Antibody recognition of a glutaredoxin surface

The surface that this antibody Fv covers lies toward the C-terminal end of a glutaredoxin from Alphaproteobacteria. It is largely helical, with alanines, leucines and a glycine gathered around a histidine, while acidic side chains and the edge of a strand border the patch. Every structure and every judgment of binding here comes from prediction rather than experiment.

Target sequence: MAKVEIYTGMMCGFCSRALRLLDSKNVQYEQIDVSLSSELRAQMRSRAGGKTSVPQIFIDGDHIGGCRELYALETAGHLDGLLAA

Starting design: VH: QVQLVQSGAEVKKPGASVKVSCKASGYTFRLQLINWVRQAPGQGLEWMGDILVLKGLTQYDKKFQGRVTMTRDTSISTAYMELSRLRSDDTAVYYCARTNYENTWREGMDVWGQGTTVTVSS VL: DIQMTQSPSFLSASVGDRVTITCRASQGIYNLLAWYQQKPEKAPKRLIYAASNLASGVPSRFSGSGSGTEFTLTISSLQPEDFATYYCQQRNSRPLTFGQGTKLEIK

Binder residues are marked VH or VL and are numbered sequentially along each chain, not by an antibody convention. Each design is made from the running best, which at first is the starting design.

1. VH L57R/Q59L changes two residues of CDR-H2. VH L57 rests against target G81 and L82, while VH Q59 lies along target G77 and H78 and hydrogen-bonds to both H78 and the backbone of A76. This variant is predicted to be a much weaker binder than the running best, and it has no reliable pose. Leucine cannot make glutamine's hydrogen bonds, and arginine brings charge to a nonpolar contact, so either edit could be responsible. Neither is kept.

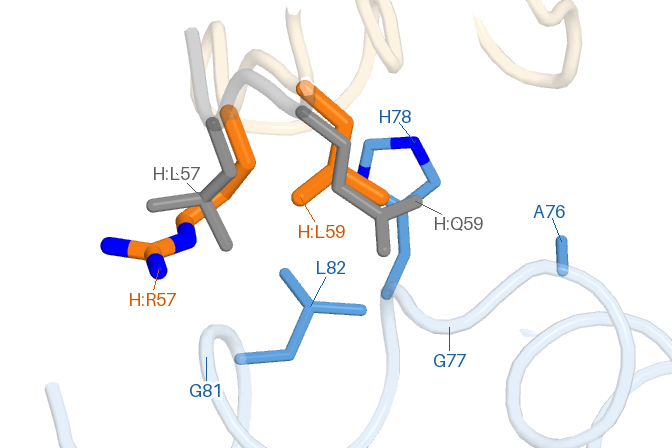
VH L57R/Q59L beside target A76, G77, H78, G81 and L82, with old side chains in gray, new ones in orange and target residues in blue. The close-ups each come from a single predicted structure, whose polar contacts are dashed; some don't hold up in repeat predictions, and the text doesn't count them.

2. VH R30Q/T104G alters two peripheral contacts: VH R30 in CDR-H1 grazes target D62 and H63, and VH T104 in CDR-H3 grazes target R68 and A72. So edited, the Fv is expected to bind less readily, and the starting design stays. The new contacts are uncertain, and the old ones explain little. Losing a positive charge near an aspartate may matter, as may the flexibility that glycine adds to a loop.

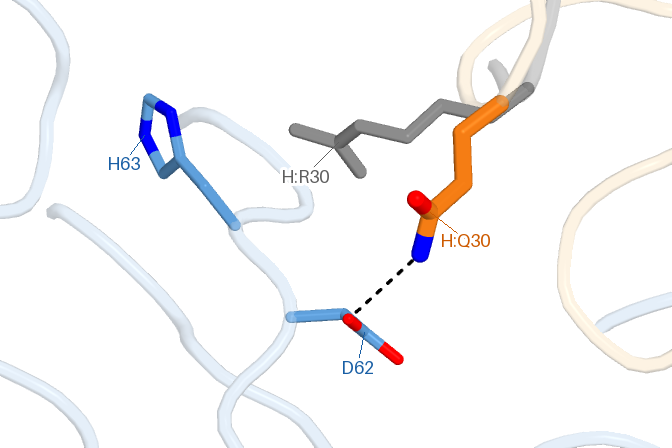
VH R30Q beside target D62 and H63.

3. VH E102V/W105E lies within CDR-H3, where VH E102 just reaches target E69 and VH W105 leans on target R68 and A72. Predicted affinity is about the same, and the running best is unchanged. VH V102 still only brushes target E69, VH E105 now sits against target T75 and A76, and VH R30 gains a salt bridge to target D62. The tryptophan appears replaceable in this setting, although the new contacts, or the removal of an acid near target E69, may mask a cost.

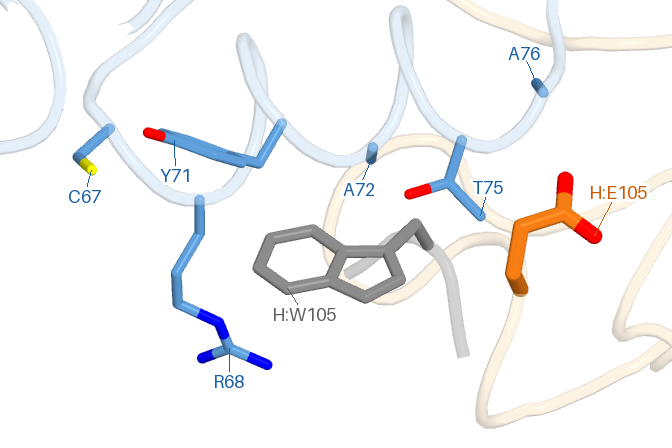
VH W105E with target R68, Y71, A72, T75 and A76.

4. VH R30G is paired with VL R94K. The VH arginine lightly touches target D62 and H63, and the VL arginine, in CDR-L3, lies against target A76 and hydrogen-bonds to its backbone. With these edits, modelled binding falls sharply, and both are set aside. No dependable pose emerges. Glycine may loosen CDR-H1, or lysine may fit poorly against target A76 despite keeping the charge, but the two effects cannot be separated.

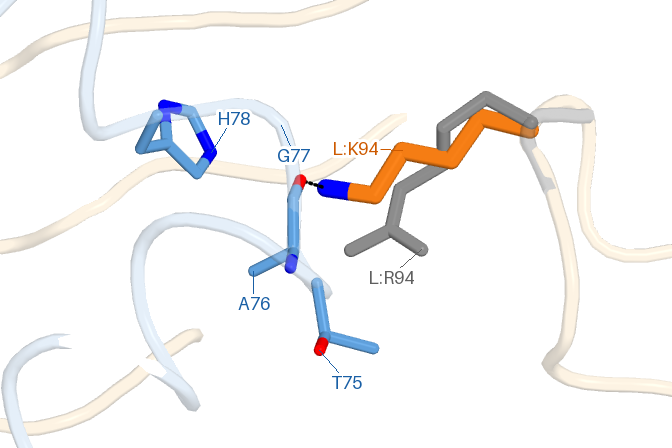
VL R94K beside target T75, A76, G77 and H78.

5. VH L52I/L54Q replaces two CDR-H2 leucines. VH L52 contacts target L73 and H78, and VH L54 contacts target D62 and L82. The result is a far weaker predicted binder than the running best, so both leucines stay. Its placement on the target is unresolved. Isoleucine branches closer to the backbone and may not fit the same space, while glutamine would make a poorer partner for the hydrocarbon of target L82.

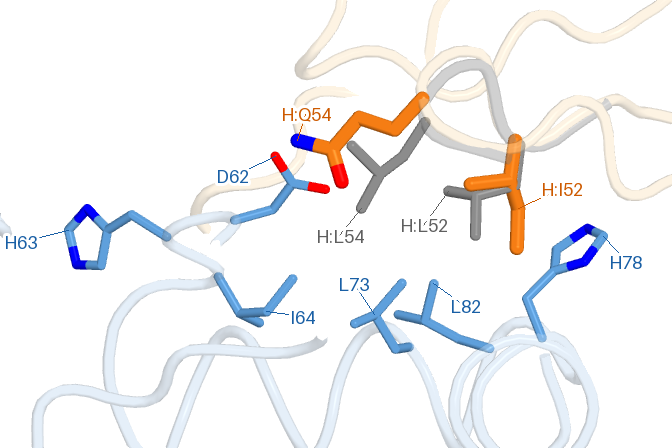
VH L52I/L54Q, laid onto the running best's pose, with target D62, L73, H78 and L82.

6. VH D50Q with VL R94A edits two hydrogen-bonding residues. VH D50 in CDR-H2 bonds to target H78, and VL R94 both touches target A76 and bonds to its backbone. The Fv is now predicted to bind much less readily, and the edits are dropped. Without a trustworthy pose the cause is an inference: a neutral amide may hold the histidine less well than a carboxylate does, and alanine has neither a side-chain donor nor much reach toward target A76.

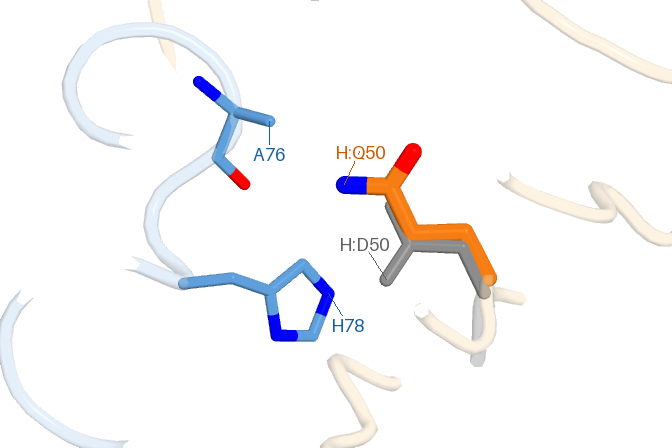
VH D50Q, laid onto the running best's pose, with target A76 and H78.

7. VH Y101H/E102K changes adjacent CDR-H3 residues. VH Y101 lies against target E69 and A72, and VH E102 skims target E69. Computed affinity is severely compromised, and the starting design stands. No clear binding geometry is found. A lysine near a target glutamate looks attractive on charge alone, but any such benefit seems to be outweighed, perhaps because the more polar histidine suits target A72 poorly or because the loop changes shape.

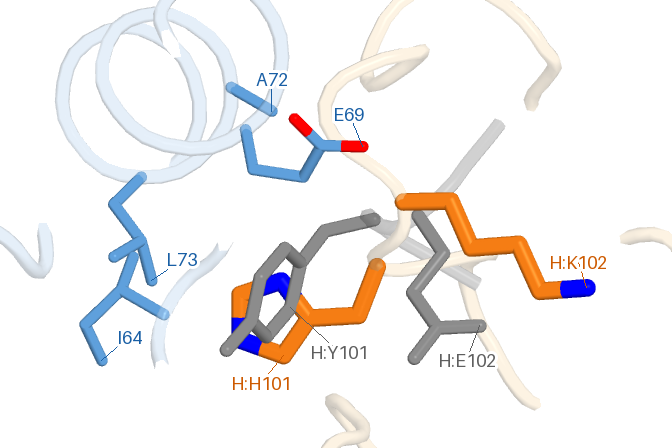
VH Y101H/E102K, laid onto the running best's pose, with target I64, E69, A72 and L73.

8. VH L33D/D50L swaps the chemistry of two partners of target H78. VH L33 in CDR-H1 presses against that histidine, and VH D50 hydrogen-bonds to it. When the swap is made, predicted binding drops steeply, and it is not carried forward. The new contacts cannot be assigned. The binder still offers one leucine and one aspartate, which suggests that the histidine needs its nonpolar neighbor and its polar partner in particular places.

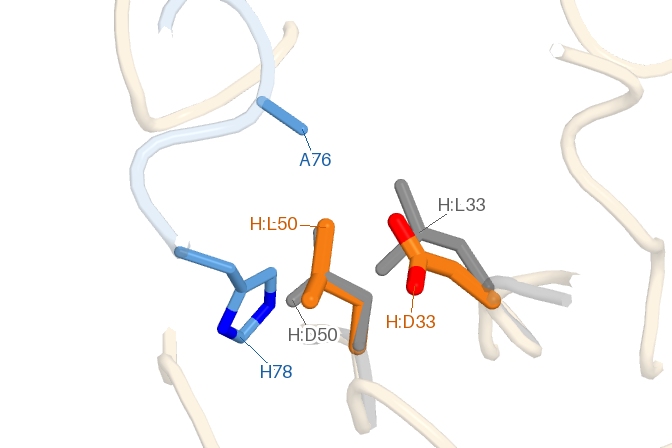
VH L33D/D50L, laid onto the running best's pose, with target A76 and H78.

9. VH T104F with VL L32Y introduces two aromatic rings. VH T104 makes only glancing contact with target R68 and A72, and VL L32 in CDR-L1 has no persistent contact with the target. This design is modelled as a much weaker binder than the running best and is discarded. It has no settled pose, and the earlier contacts do not account for the loss. The larger side chains might crowd the interface or displace neighboring loops.

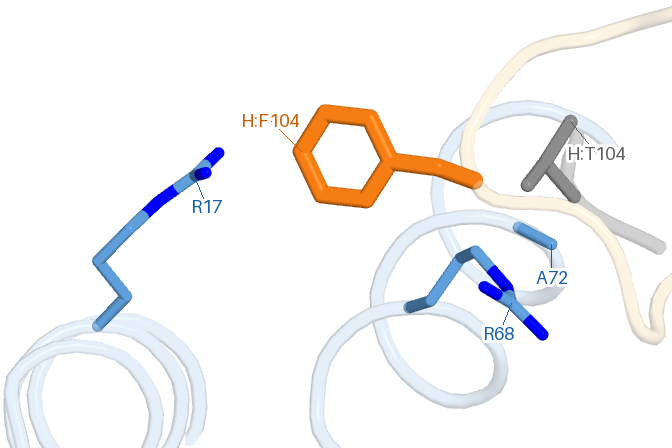
VH T104F with target R17, R68 and A72.

10. VH K55G/W105P removes two large side chains. VH K55 in CDR-H2 forms a salt bridge with target D60 and lies against target L82, while VH W105 covers target R68 and A72. The edited Fv is expected to bind less readily, so the running best is retained. Although the pose is uncertain, glycine cannot supply the salt bridge, and proline may force an awkward backbone shape on CDR-H3. Since design 3 tolerates loss of the tryptophan, the missing ring alone is an unlikely explanation.

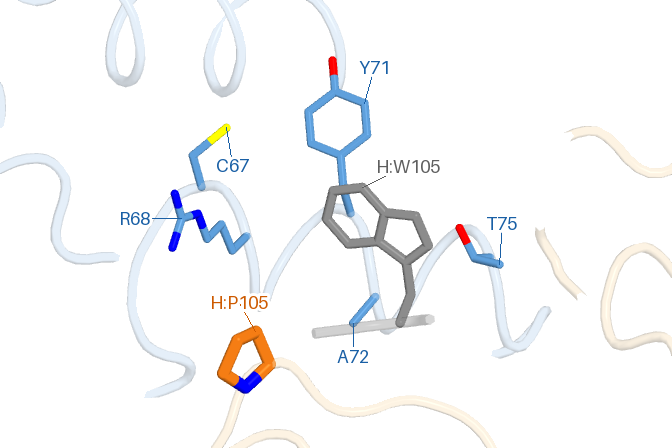
VH W105P, laid onto the running best's pose, with target R68, Y71, A72 and T75.

11. VH R106Y with VL R94N replaces two arginines. VH R106 in CDR-H3 has no lasting target contact, whereas VL R94 touches target A76 and bonds to its backbone. Predicted affinity improves, and this design becomes the running best. VL N94 keeps the hydrogen bond without the packing, VH Y106 likewise finds no regular partner, and VH Y101 loses its contact with target E69. These contacts do not explain the gain. Shedding two flexible, charged side chains may lower the cost of approaching a largely nonpolar patch.

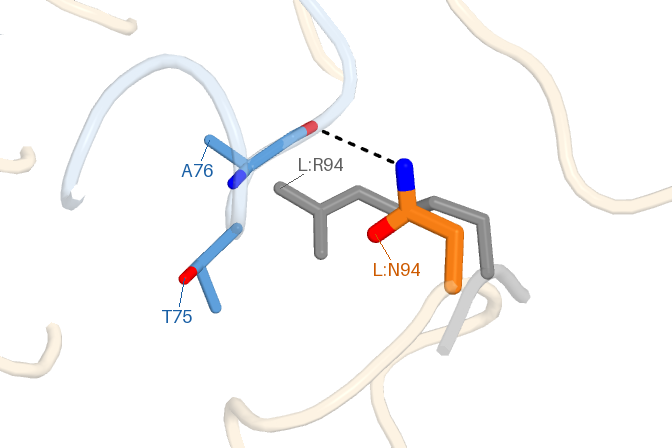
VL R94N beside target T75 and A76.

12. VH L52H/W105Y is made in design 11, where VH L52 nestles among target L73, H78 and L82, and VH W105 touches target A72. With this pair, computed binding goes down greatly, and design 11 remains the running best. The variant cannot be placed with confidence. A polar, flat histidine probably fits badly between two target leucines. That reading agrees with design 5, although neither design isolates VH position 52 and the tyrosine may contribute here.

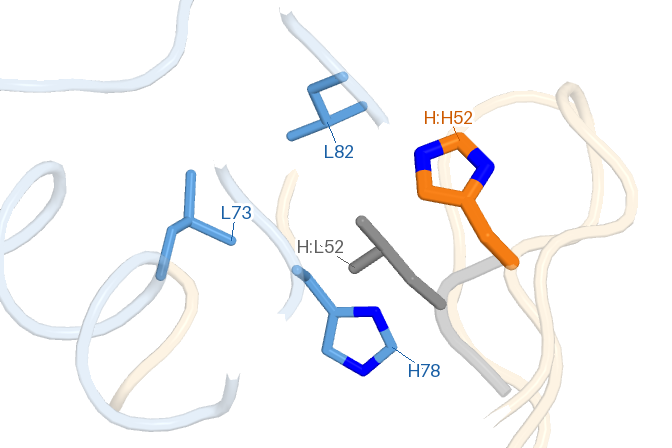
VH L52H with target L73, H78 and L82.

13. VH R30T/L57I introduces two β-branched residues. In the running best, VH R30 brushes target H63, and VH L57 lies over target G81 and L82. The variant is a far weaker predicted binder and is not kept. Its contacts are undetermined. A glycine in a helix leaves a shallow surface that leucine may match better than its isomer does, and threonine may be too short to reach the target strand. Either edit, or both, could account for the loss.

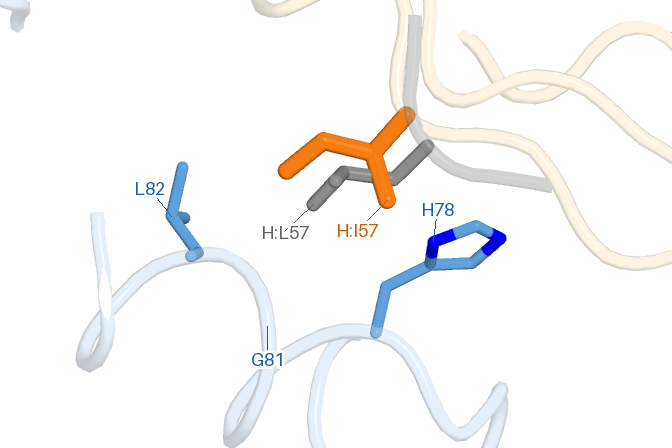
VH L57I with target H78, G81 and L82.

14. VH Y101L with VL N94M makes two positions less polar. VH Y101 now rests on target A72 and L73, and VL N94 hydrogen-bonds to the backbone of target A76. So edited, the Fv is predicted to bind far more readily, and both edits join the running best. VH L101 keeps the tyrosine's partners, while VL M94 trades the hydrogen bond for packing against target A76. Elsewhere, VH N103 gains a backbone hydrogen bond to target E69, VH W105 reaches target Y71, and VH K55 meets target D62, though VH Q59 leaves target G77. Aliphatic side chains plausibly suit this alanine- and leucine-rich face and let CDR-H3 settle, but the credit belongs to the pair.

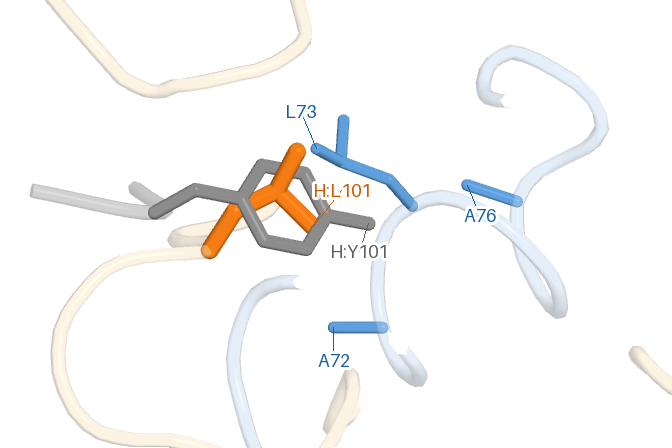
VH Y101L with target A72, L73 and A76.

15. VH R30Y with VL R91Y exchanges two arginines for tyrosines. In design 14, VH R30 hydrogen-bonds to the backbone of target H63, and VL R91 in CDR-L3 grazes target T75. Modelled affinity is improved, and the edits are carried forward. VH Y30 keeps the backbone bond and also lies against target H63, while VL Y91 remains a marginal contact. VH N103 adds a backbone hydrogen bond to target R68, and VH K55 loses its packing against target D62. Tyrosine's ability to bond and pack at once is a likely contributor at VH position 30, though the VL edit may also help.

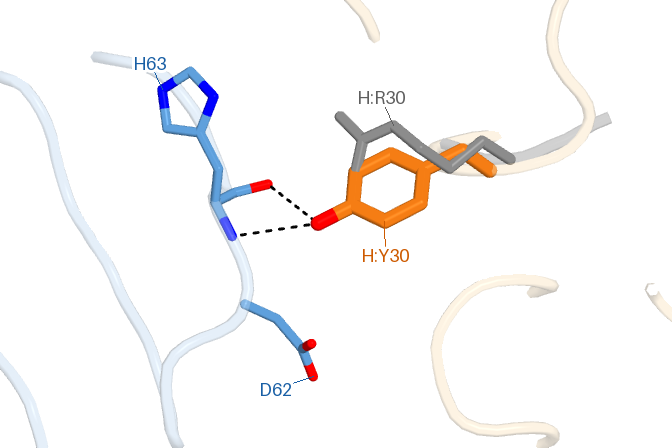
VH R30Y beside target D62 and H63.

Design 15 is the best of the series, with a confidently modelled interface and far stronger predicted binding than the starting design. It carries VH R30Y/Y101L/R106Y and VL R91Y/R94M.

Final design: VH: QVQLVQSGAEVKKPGASVKVSCKASGYTFYLQLINWVRQAPGQGLEWMGDILVLKGLTQYDKKFQGRVTMTRDTSISTAYMELSRLRSDDTAVYYCARTNLENTWYEGMDVWGQGTTVTVSS VL: DIQMTQSPSFLSASVGDRVTITCRASQGIYNLLAWYQQKPEKAPKRLIYAASNLASGVPSRFSGSGSGTEFTLTISSLQPEDFATYYCQQYNSMPLTFGQGTKLEIK

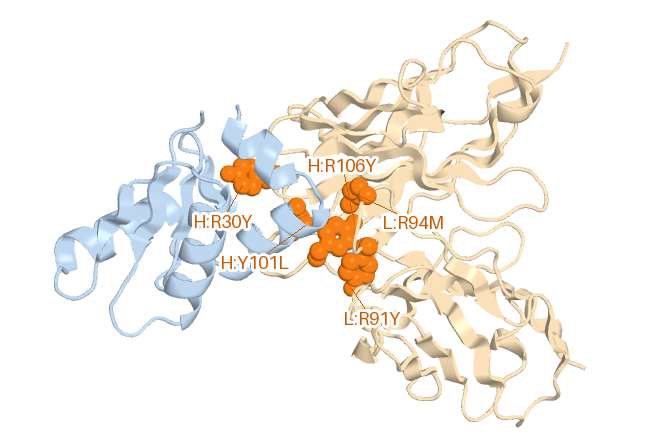
The whole final complex, with the target in pale blue, the binder in pale orange and the side chains that differ from the starting design as orange spheres.

The predictions favor a binder that surrounds target H78 with both kinds of partner: hydrogen bonds from VH D50 and Q59, and nonpolar contact from VH L33 and L52. Around that center, VH L52 also meets target L73, VH L54 meets target D62, and VH L57 covers target G81 and L82. VH K55 supplies a positive charge for target D60 and D62. Every design that alters one of these binder residues loses predicted affinity, although each also carries a second edit.

Along the helical face formed by target A72, L73 and A76, the predictions favor uncharged, largely nonpolar side chains: leucine at VH 101, methionine at VL 94, and tyrosine at VH 106, which in the final complex lies against target A72, T75 and A76. At the margins they favor a tyrosine at VH 30 that both packs against and bonds to target H63, together with hydrogen bonds from VH N103 to target K51, R68 and E69. VH W105 covers target R17, R68 and Y71 in the final complex, though it appears replaceable in the starting design.

The predictions argue against putting polar or charged residues in place of the leucines around target H78 and L82, rearranging the histidine's hydrogen-bond partners, and introducing glycine or proline at the loop positions tried. They also counsel care with changes that look harmless, since designs that replace leucine with isoleucine, or add bulk at VH 104 and VL 32, suffer large losses in modelled binding.